The starting design was a helical minibinder of 94 residues, modelled with its second and third helices lying against a mostly helical face of a PIN domain-containing protein from Actinomycetes. Every structure here was predicted, and every verdict on binding was computed from those structures rather than measured.

Target sequence: MARRVKGRNTPPEAAFPTPLFVLDAQPFSLLGEDDPRIVARIAVARQEGFVPAISAVTLAEVRRAGEVGRRLAWQRSCLTVVPASEEVADLAARLLEDAGLDGHECVVGALVVATAAIGSGPAKVTSSDASHVPKLIAAAKLRRASPLGWVPI

Starting binder: GEEEMVRKLDEILENAKTLEELILEVAKLYEEVYREPMEEFFKKYDEIEKENPGDEELIAKKIRELSAEINAKNADMMKVWDKHSRKVFKEFLQ

Co-folded model of the target and the binder:
């Protein structure tokens, strides 16, 4: 699957209207294990016109050796990898403040939600985090005209 | 090829009784379609690691180049997949 190449000095995430289906670390790990639950959710997202994606921070978070690591490298090549730009980081900080969440504990989740929220188009985040991610999404919805949804896994 | 992929997608559309079944069968076919590119990636990935032991920076660079090569090689097939799989879902949901 083709990956988007980053523009040199353009903040493409902020100006890019592509509908994103963003995986956090747990669903990305499930792809490394060939778990049918995440495969099915990606298929639904593609049918709805969303592009499956991960934040670049997820690459740092999810490292595995052996066969799973090799599968994750393959999945990385099949997904859109979105940089963790300054604009994304600033939004993540805002979301944490708005949601009343501790940055030490929740910053990675905030970066993932901000990755989905930074663009102008509709987006979804798939996550197993029923505690913090929905709160971050609720905060992000208040700042957006376009839909932002949570897909539990 | 592409013709076989389209034929199999149409068969899934004809045979699926529920949306959940359609989603699962399309996902299985997607994995089958990607099998050969994925196996090529794994073979070359292993070669890159064996040829460059301990050189994580060079390995990462070579893996990125490998990903780009395989994606370019399969781009036309994946355009057909994207278009036809969306058509299948739209027709099922009518």
């Amino acid at each position: 699957m083709a990956r988007r190449v980053k523009g040199r000095n353009t903040p493409p995430e902020a100006a890019f209207p592509t509908p994103l289906f963003v995986l956090d670390a747990q669903p990305f790990s499930l792809l490394g294990e060939d778990d049918p639950r995440i495969v099915a959710r990606i298929a639904v997202a593609r049918q709805e016109g969303f592009v499956p994606a991960i934040s670049a921070v997820t690459l740092a978070e999810v490292r595995r050796a052996g066969e799973v690591g090799r599968r994750l490298a393959w999945q990385r090549s099949c997904l859109t990898v979105v940089p963790a730009s300054e604009e994304v980081a600033d939004l993540a900080a805002r979301l944490l403040e708005d949601a009343g969440l501790d940055g030490h504990e929740c910053v990675v989740g905030a970066l993932v939600v901000a990755t989905a929220a930074i663009g102008s188009g509709p987006a979804k985040v798939t996550s197993s985090d029923a505690s913090h991610v929905p709160k971050l999404i609720a905060a992000a919805k208040l700042r957006r005209a376009s839909p932002l949804g949570w897909v539990p896994i | 090829g592409e013709e076989e992929m389209v034929r199999k997608l149409d068969e899934i559309l004809e045979n699926a009784k529920t949306l959940e079944e359609l989603i699962l069968e399309v996902a299985k076919l997607y994995e089958e379609v990607y099998r050969e590119p994925m196996e090529e990636f794994f073979k070359k990935y292993d070669e890159i690691e064996k040829e460059n032991p301990g050189d994580e920076e060079l390995i990462a660079k070579k893996i990125r180049e490998l990903s780009a090569e395989i994606n370019a090689k399969n781009a036309d097939m994946m355009k057909v997949w994207d278009k036809h799989s969306r058509k299948v879902f739209k027709e099922f949901l009518q």

Much of the interface gathered around the target's Trp74, which met Tyr34, Met38, Phe41 and Phe42 from binder helix 2 and Ile70 from helix 3. Nearby, the binder's Tyr45 and Asp46 engaged target Arg70, while its Ser67 and Asn71 reached target Ser77. On a second patch, binder Ile23 rested on the target's Ala40 and Val44, and binder Phe89 on its Gln47. Like charges sat close together at binder Glu31 and target Asp34, and at binder Arg64 and target Arg76. Each variant was made by swapping binder residues in the template, meaning the best design up to that point.

The first variant combined p.Met38Arg with p.Asn71Tyr and scored far below the template. Met38 had lain against target Trp74, and Asn71 had hydrogen bonded to the backbone of target Ser77. The variant could not be placed on the target with confidence. A charge beside the indole ring or a bulky ring at position 71 could each have been responsible.

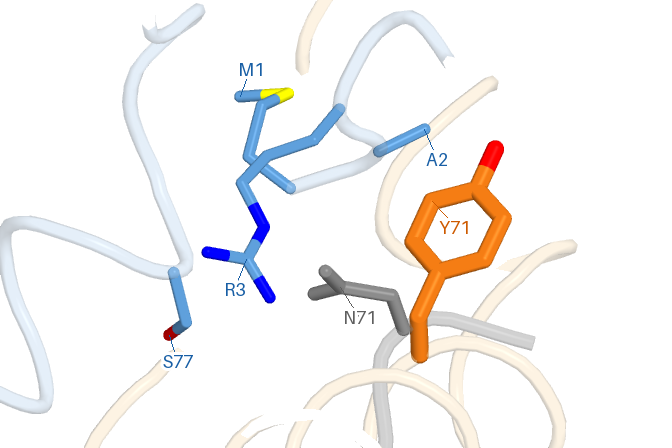
The p.Asn71Tyr swap, laid onto the earlier design's pose near target Met1, Ala2, Arg3 and Ser77, with the old side chain gray, the new one orange and target residues blue. These views use one predicted model apiece and draw its polar contacts as dashes; the text counts only contacts that most of the models share.

In helix 2, p.Pro37Val came out behind. The proline had only grazed target Trp74, yet with valine the prediction found no reliable binding arrangement. So light a contact does not explain the setback.

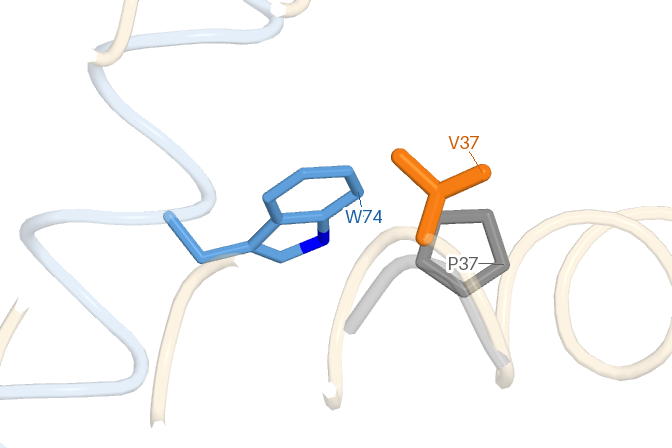
The p.Pro37Val swap beside target Trp74.

Together, p.Ser67Val and p.Arg86Lys in helix 3 were expected to hurt badly. Ser67 had sat against target Ser77, while Arg86 had brushed target Arg46 and Gln47. The variant's placement was uncertain. Branched, nonpolar valine may have fitted poorly where a small serine had been, but its effect could not be separated from the lysine's.

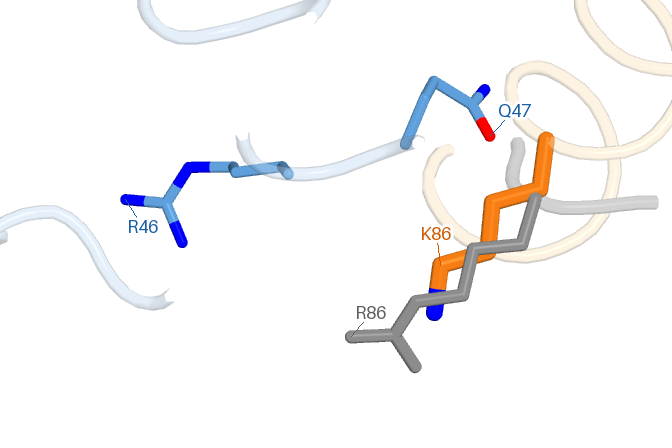
The p.Arg86Lys swap near target Arg46 and Gln47.

With p.Tyr34Trp, the design scored about level with the template, and the swap was not kept. Both rings leaned on target Trp74, so the larger one apparently did much the same job. Further along helix 2, binder Ile23 lost its contact with target Ala40.

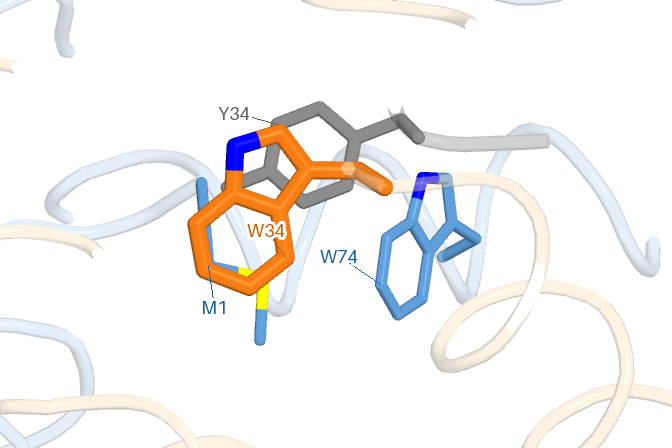
The p.Tyr34Trp swap with target Met1 and Trp74.

The charge reversal p.Arg86Glu scored below the template. Arginine had made only glancing contact with target Arg46 and Gln47, and the glutamate variant had no dependable pose. The contacts offer no clear reason, especially as an acid might have seemed a natural partner for the target's arginine.

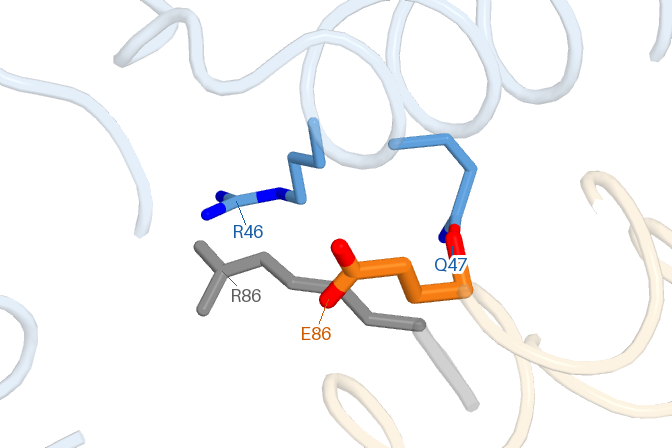
The p.Arg86Glu swap near target Arg46 and Gln47.

The helix 3 swap p.Asn71His came out ahead and became the template. Histidine preserved asparagine's hydrogen bond to the backbone of target Ser77, bonded to that serine's side chain as well, and nestled against target Trp74, Ser77 and Cys78. Its compact ring offers both polar atoms and a flat face, which probably suited a site with a serine next to a tryptophan. The gain came even though binder Ser67 lost its own contact with Ser77.

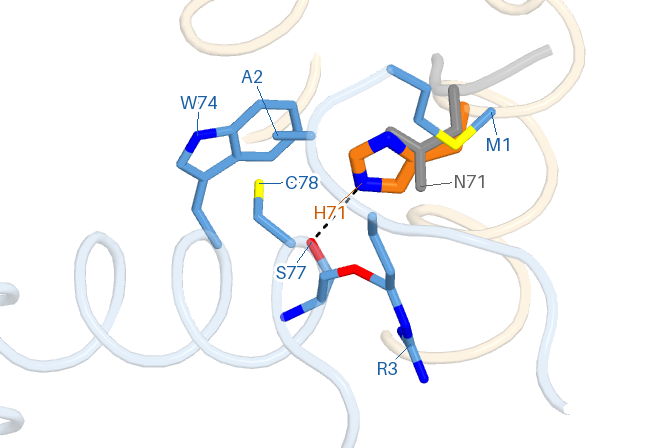
The p.Asn71His swap among target residues including Trp74, Ser77 and Cys78.

Pairing p.Ile23Met with p.Tyr45Gln put the design far behind this new template. Ile23 had covered target Ala40 and Val44, and Tyr45 had lain along target Arg70 and Ala73, so both patches changed at once. No trustworthy pose emerged. The longer methionine may have been hard to accommodate, or glutamine may have been a poor substitute for a broad ring.

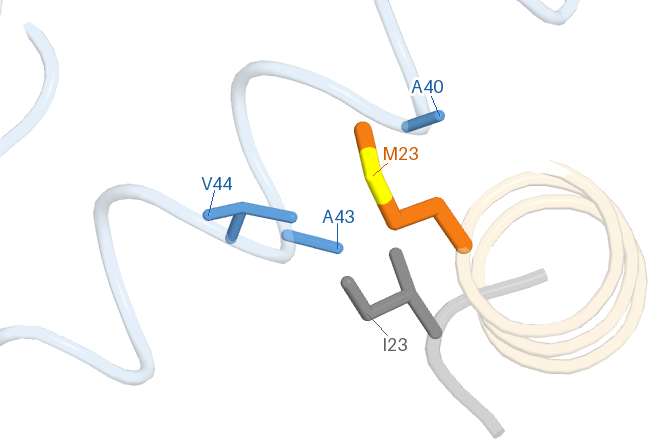
The p.Ile23Met swap facing target Ala40, Ala43 and Val44.

A variant carrying p.Phe41Ile and p.His71Met scored far below the template. Phe41 had pressed against target Ala73 and Trp74, and His71 had combined packing with hydrogen bonding around target Ser77. The new side chains could not be located reliably. Both swaps removed a ring next to Trp74, and methionine lacks histidine's polar nitrogens, so either could plausibly have done the damage.

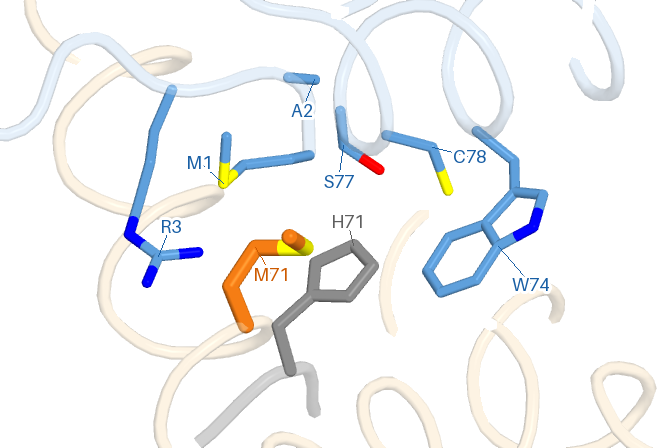
The p.His71Met swap among target residues including Trp74, Ser77 and Cys78.

The pair p.Pro37Ala and p.Ala72Thr made no real difference to the prediction, and the template stayed. Alanine skimmed target Trp74 just as proline had, while position 72 in helix 3 had no lasting target contact with either side chain. Proline therefore seemed dispensable at 37. The earlier trouble may have been particular to valine, whose branched shape is less comfortable in a helix.

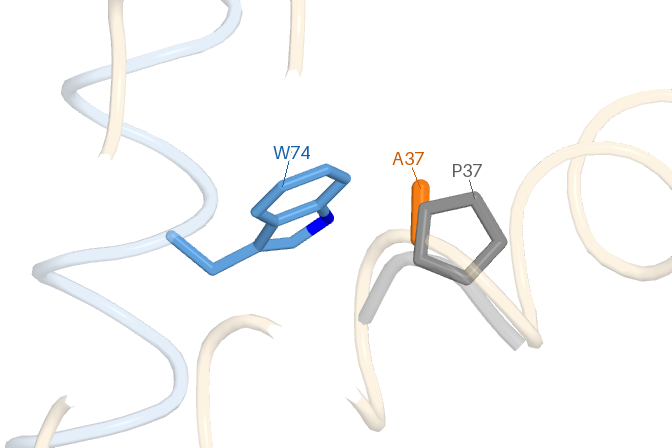
The p.Pro37Ala swap beside target Trp74.

Combining p.Met38Phe and p.Phe41Arg was expected to hurt severely. Both original residues had touched target Trp74, with Phe41 also reaching target Ala73, and the variant did not settle convincingly on the target. A charge forced into this nonpolar cluster is a reasonable suspect. Both variants lacking Phe41 fared very poorly, although each carried another swap.

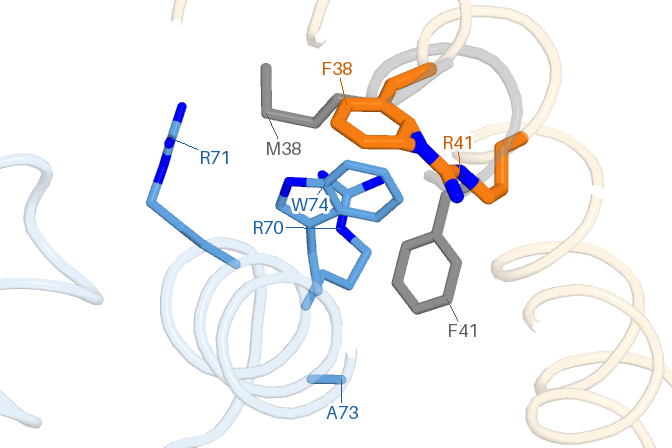
The p.Met38Phe and p.Phe41Arg swaps, laid onto the earlier design's pose, with target Arg70, Arg71, Ala73 and Trp74.

The helix 2 pair p.Ile23Ala and p.Glu31Ile scored far above the template and replaced it. Glu31 had held a negative charge near target Asp34, whereas isoleucine fitted against that loop residue and the target's Pro36 and Val39. Alanine at 23 kept only a faint touch on target Ala40 and Val44, where isoleucine had been in full contact.

Neighbouring contacts shifted too. Binder Leu24 now met target Pro36, and binder Tyr34 hydrogen bonded to target Asp34 and Gln75, though binder Tyr45 let go of target Ala73. Trading charge repulsion for nonpolar contact probably helped, and the smaller residue at 23 may have let the helix settle, but neither swap was tested alone.

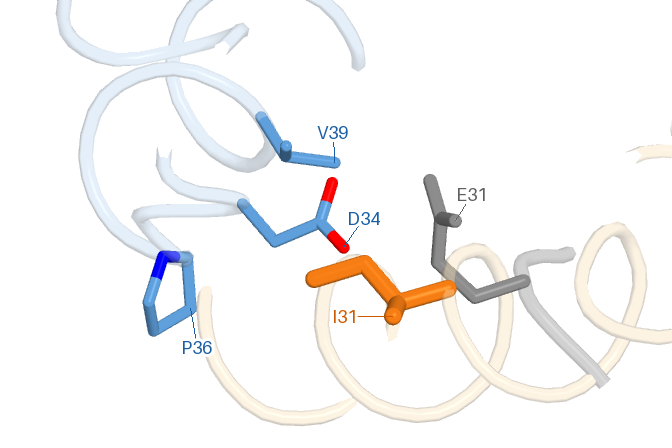
The p.Glu31Ile swap with target Asp34, Pro36 and Val39.

Next, p.Leu24Pro came out far behind in the prediction. Leucine had rested on target Pro36, while proline only just reached target Ala40, and binder Tyr34 lost its hydrogen bonds to target Asp34 and Gln75. Proline is short and has no backbone amide hydrogen, so it may have distorted helix 2 as well as removing useful surface.

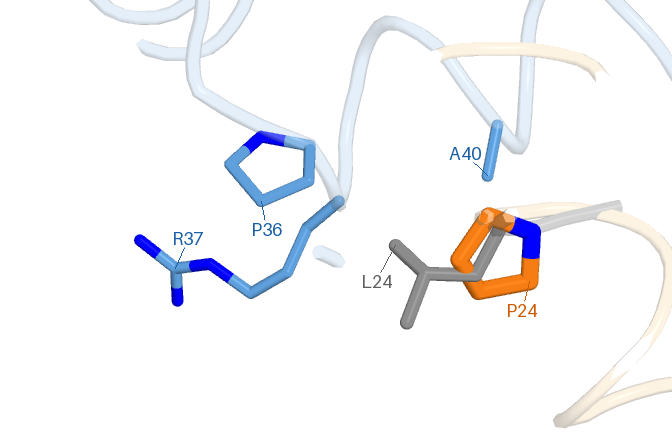
The p.Leu24Pro swap near target Pro36, Arg37 and Ala40.

The swap p.Arg86Ser was expected neither to help nor to hurt, and was not carried forward. In this template, Arg86 hydrogen bonded to the backbone of target Arg46 and lay against target Gln47. Serine retained only a light touch on Gln47, which suggests that those attractive-looking contacts contributed little overall.

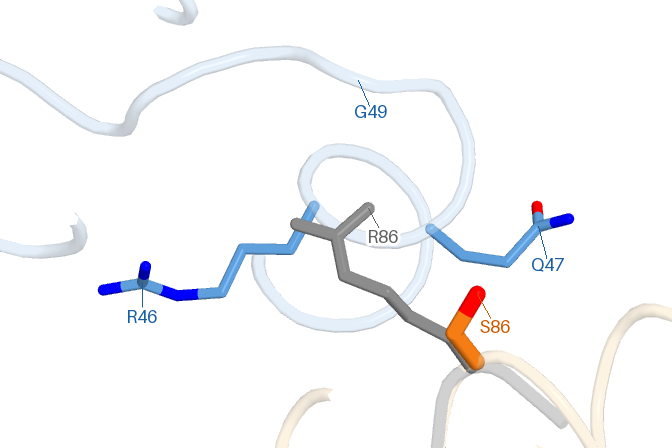
The p.Arg86Ser swap near target Arg46, Gln47 and Gly49.

With p.Leu19Tyr and p.Tyr34Met, the design came out ahead, and both swaps entered the template. Leu19 had made no consistent contact, but tyrosine reached from helix 2 to lay its ring on target Val44 and hydrogen bond to target Gln47. Met34 stayed against target Trp74 while giving up the old tyrosine's bonds to target Asp34 and Gln75. The added reach at 19 may have outweighed that loss, though the separate contributions are unknown.

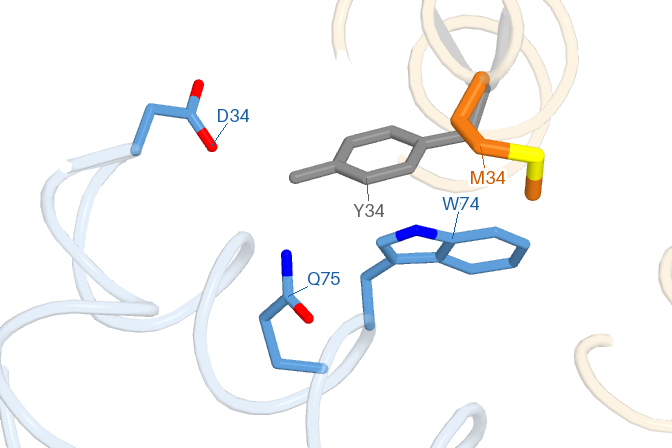
The p.Tyr34Met swap with target Asp34, Trp74 and Gln75.

A variant with p.Met38Trp scored about the same as the template, so methionine remained. Where methionine had touched only target Trp74, tryptophan also spread over target Glu67, Arg70 and Arg71. Binder Phe42 meanwhile exchanged its contact with Arg71 for one with Glu67. There was evidently room for a large ring, but wider contact did not bring better predicted binding.

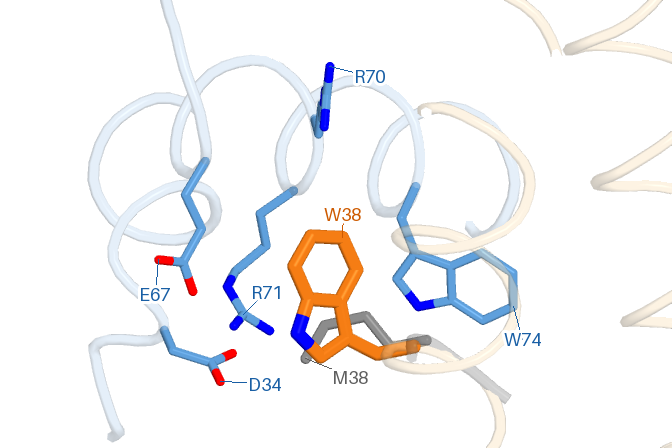
The p.Met38Trp swap with target Asp34, Glu67, Arg70, Arg71 and Trp74.

Making p.Tyr19Asn alongside p.Ala23Val was expected to hurt. The short asparagine lost tyrosine's hold on target Val44 and Gln47. Valine restored closer contact with target Ala40 and Val44, but binder Phe89 came away from target Ala43 and Val44. The missing ring, extra bulk at 23 propping the surfaces apart, or both could account for the result.

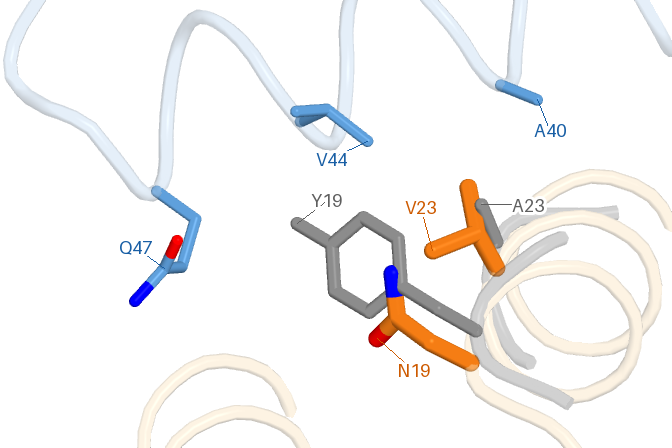
The p.Ala23Val and p.Tyr19Asn swaps facing target Ala40, Val44 and Gln47.

On its own, p.Phe42Leu scored above the template and was kept. Leucine lay against target Arg70 and Arg71 just as phenylalanine had, and binder Tyr45, one helical turn away, regained its contact with target Ala73. Arginine's hydrocarbon stem can support nonpolar packing, and the smaller leucine may have used that surface while leaving its neighbour more room.

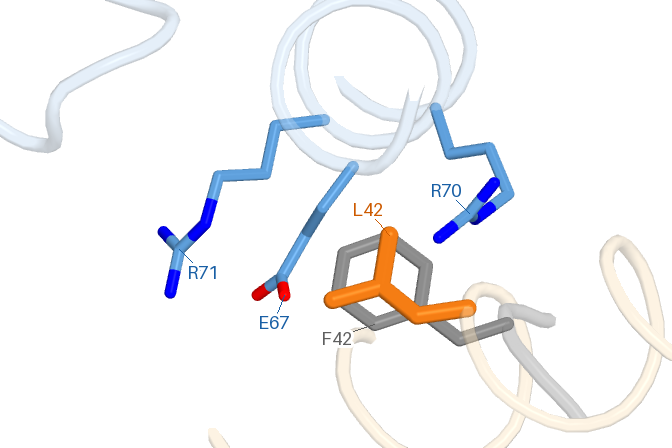
The p.Phe42Leu swap with target Glu67, Arg70 and Arg71.

That variant was the best overall, scoring far above the starting design with a confidently predicted interface. It carried p.Leu19Tyr, p.Ile23Ala, p.Glu31Ile, p.Tyr34Met, p.Phe42Leu and p.Asn71His.

Final binder: GEEEMVRKLDEILENAKTYEELALEVAKLYIEVMREPMEEFLKKYDEIEKENPGDEELIAKKIRELSAEIHAKNADMMKVWDKHSRKVFKEFLQ

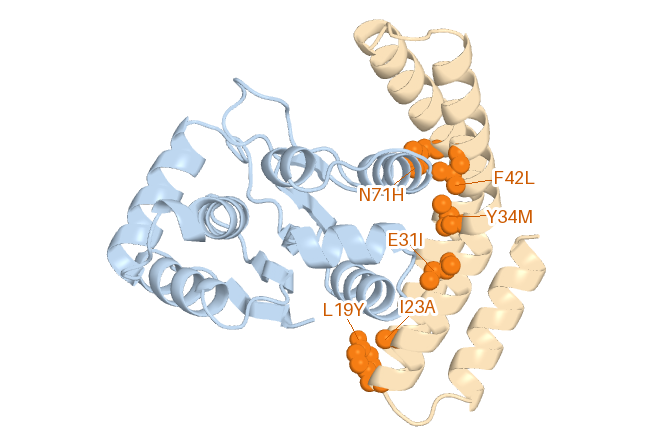
The whole final complex, with the target pale blue, the binder pale orange and side chains that differ from the start shown as orange spheres.

For this target, the predictions favored a largely nonpolar collar around Trp74, formed by the binder's Met34, Pro37, Met38, Phe41 and Ile70. Positions 34 and 38 each accepted methionine or a large ring, while Phe41 looked safest left alone. At binder position 71, the preferred residue was histidine, able both to pack and to hydrogen bond at target Ser77. Around target Arg70, the favored binder offered a medium-sized leucine at 42, a tyrosine ring at 45 and a salt bridge from Glu49.

Along the target's stretch from Asp34 to Gln47, the predictions favored uncharged packing from binder Leu24, Ala27, Tyr30 and Ile31, with a small residue at 23, a tyrosine at 19 and Phe89 close by. The preferences at 19, 23 and 31 rested on paired swaps. The predictions argued directly against proline at binder position 24, valine at 37 and glutamate at 86, and more tentatively against an acid facing target Asp34 or an arginine in the collar around Trp74.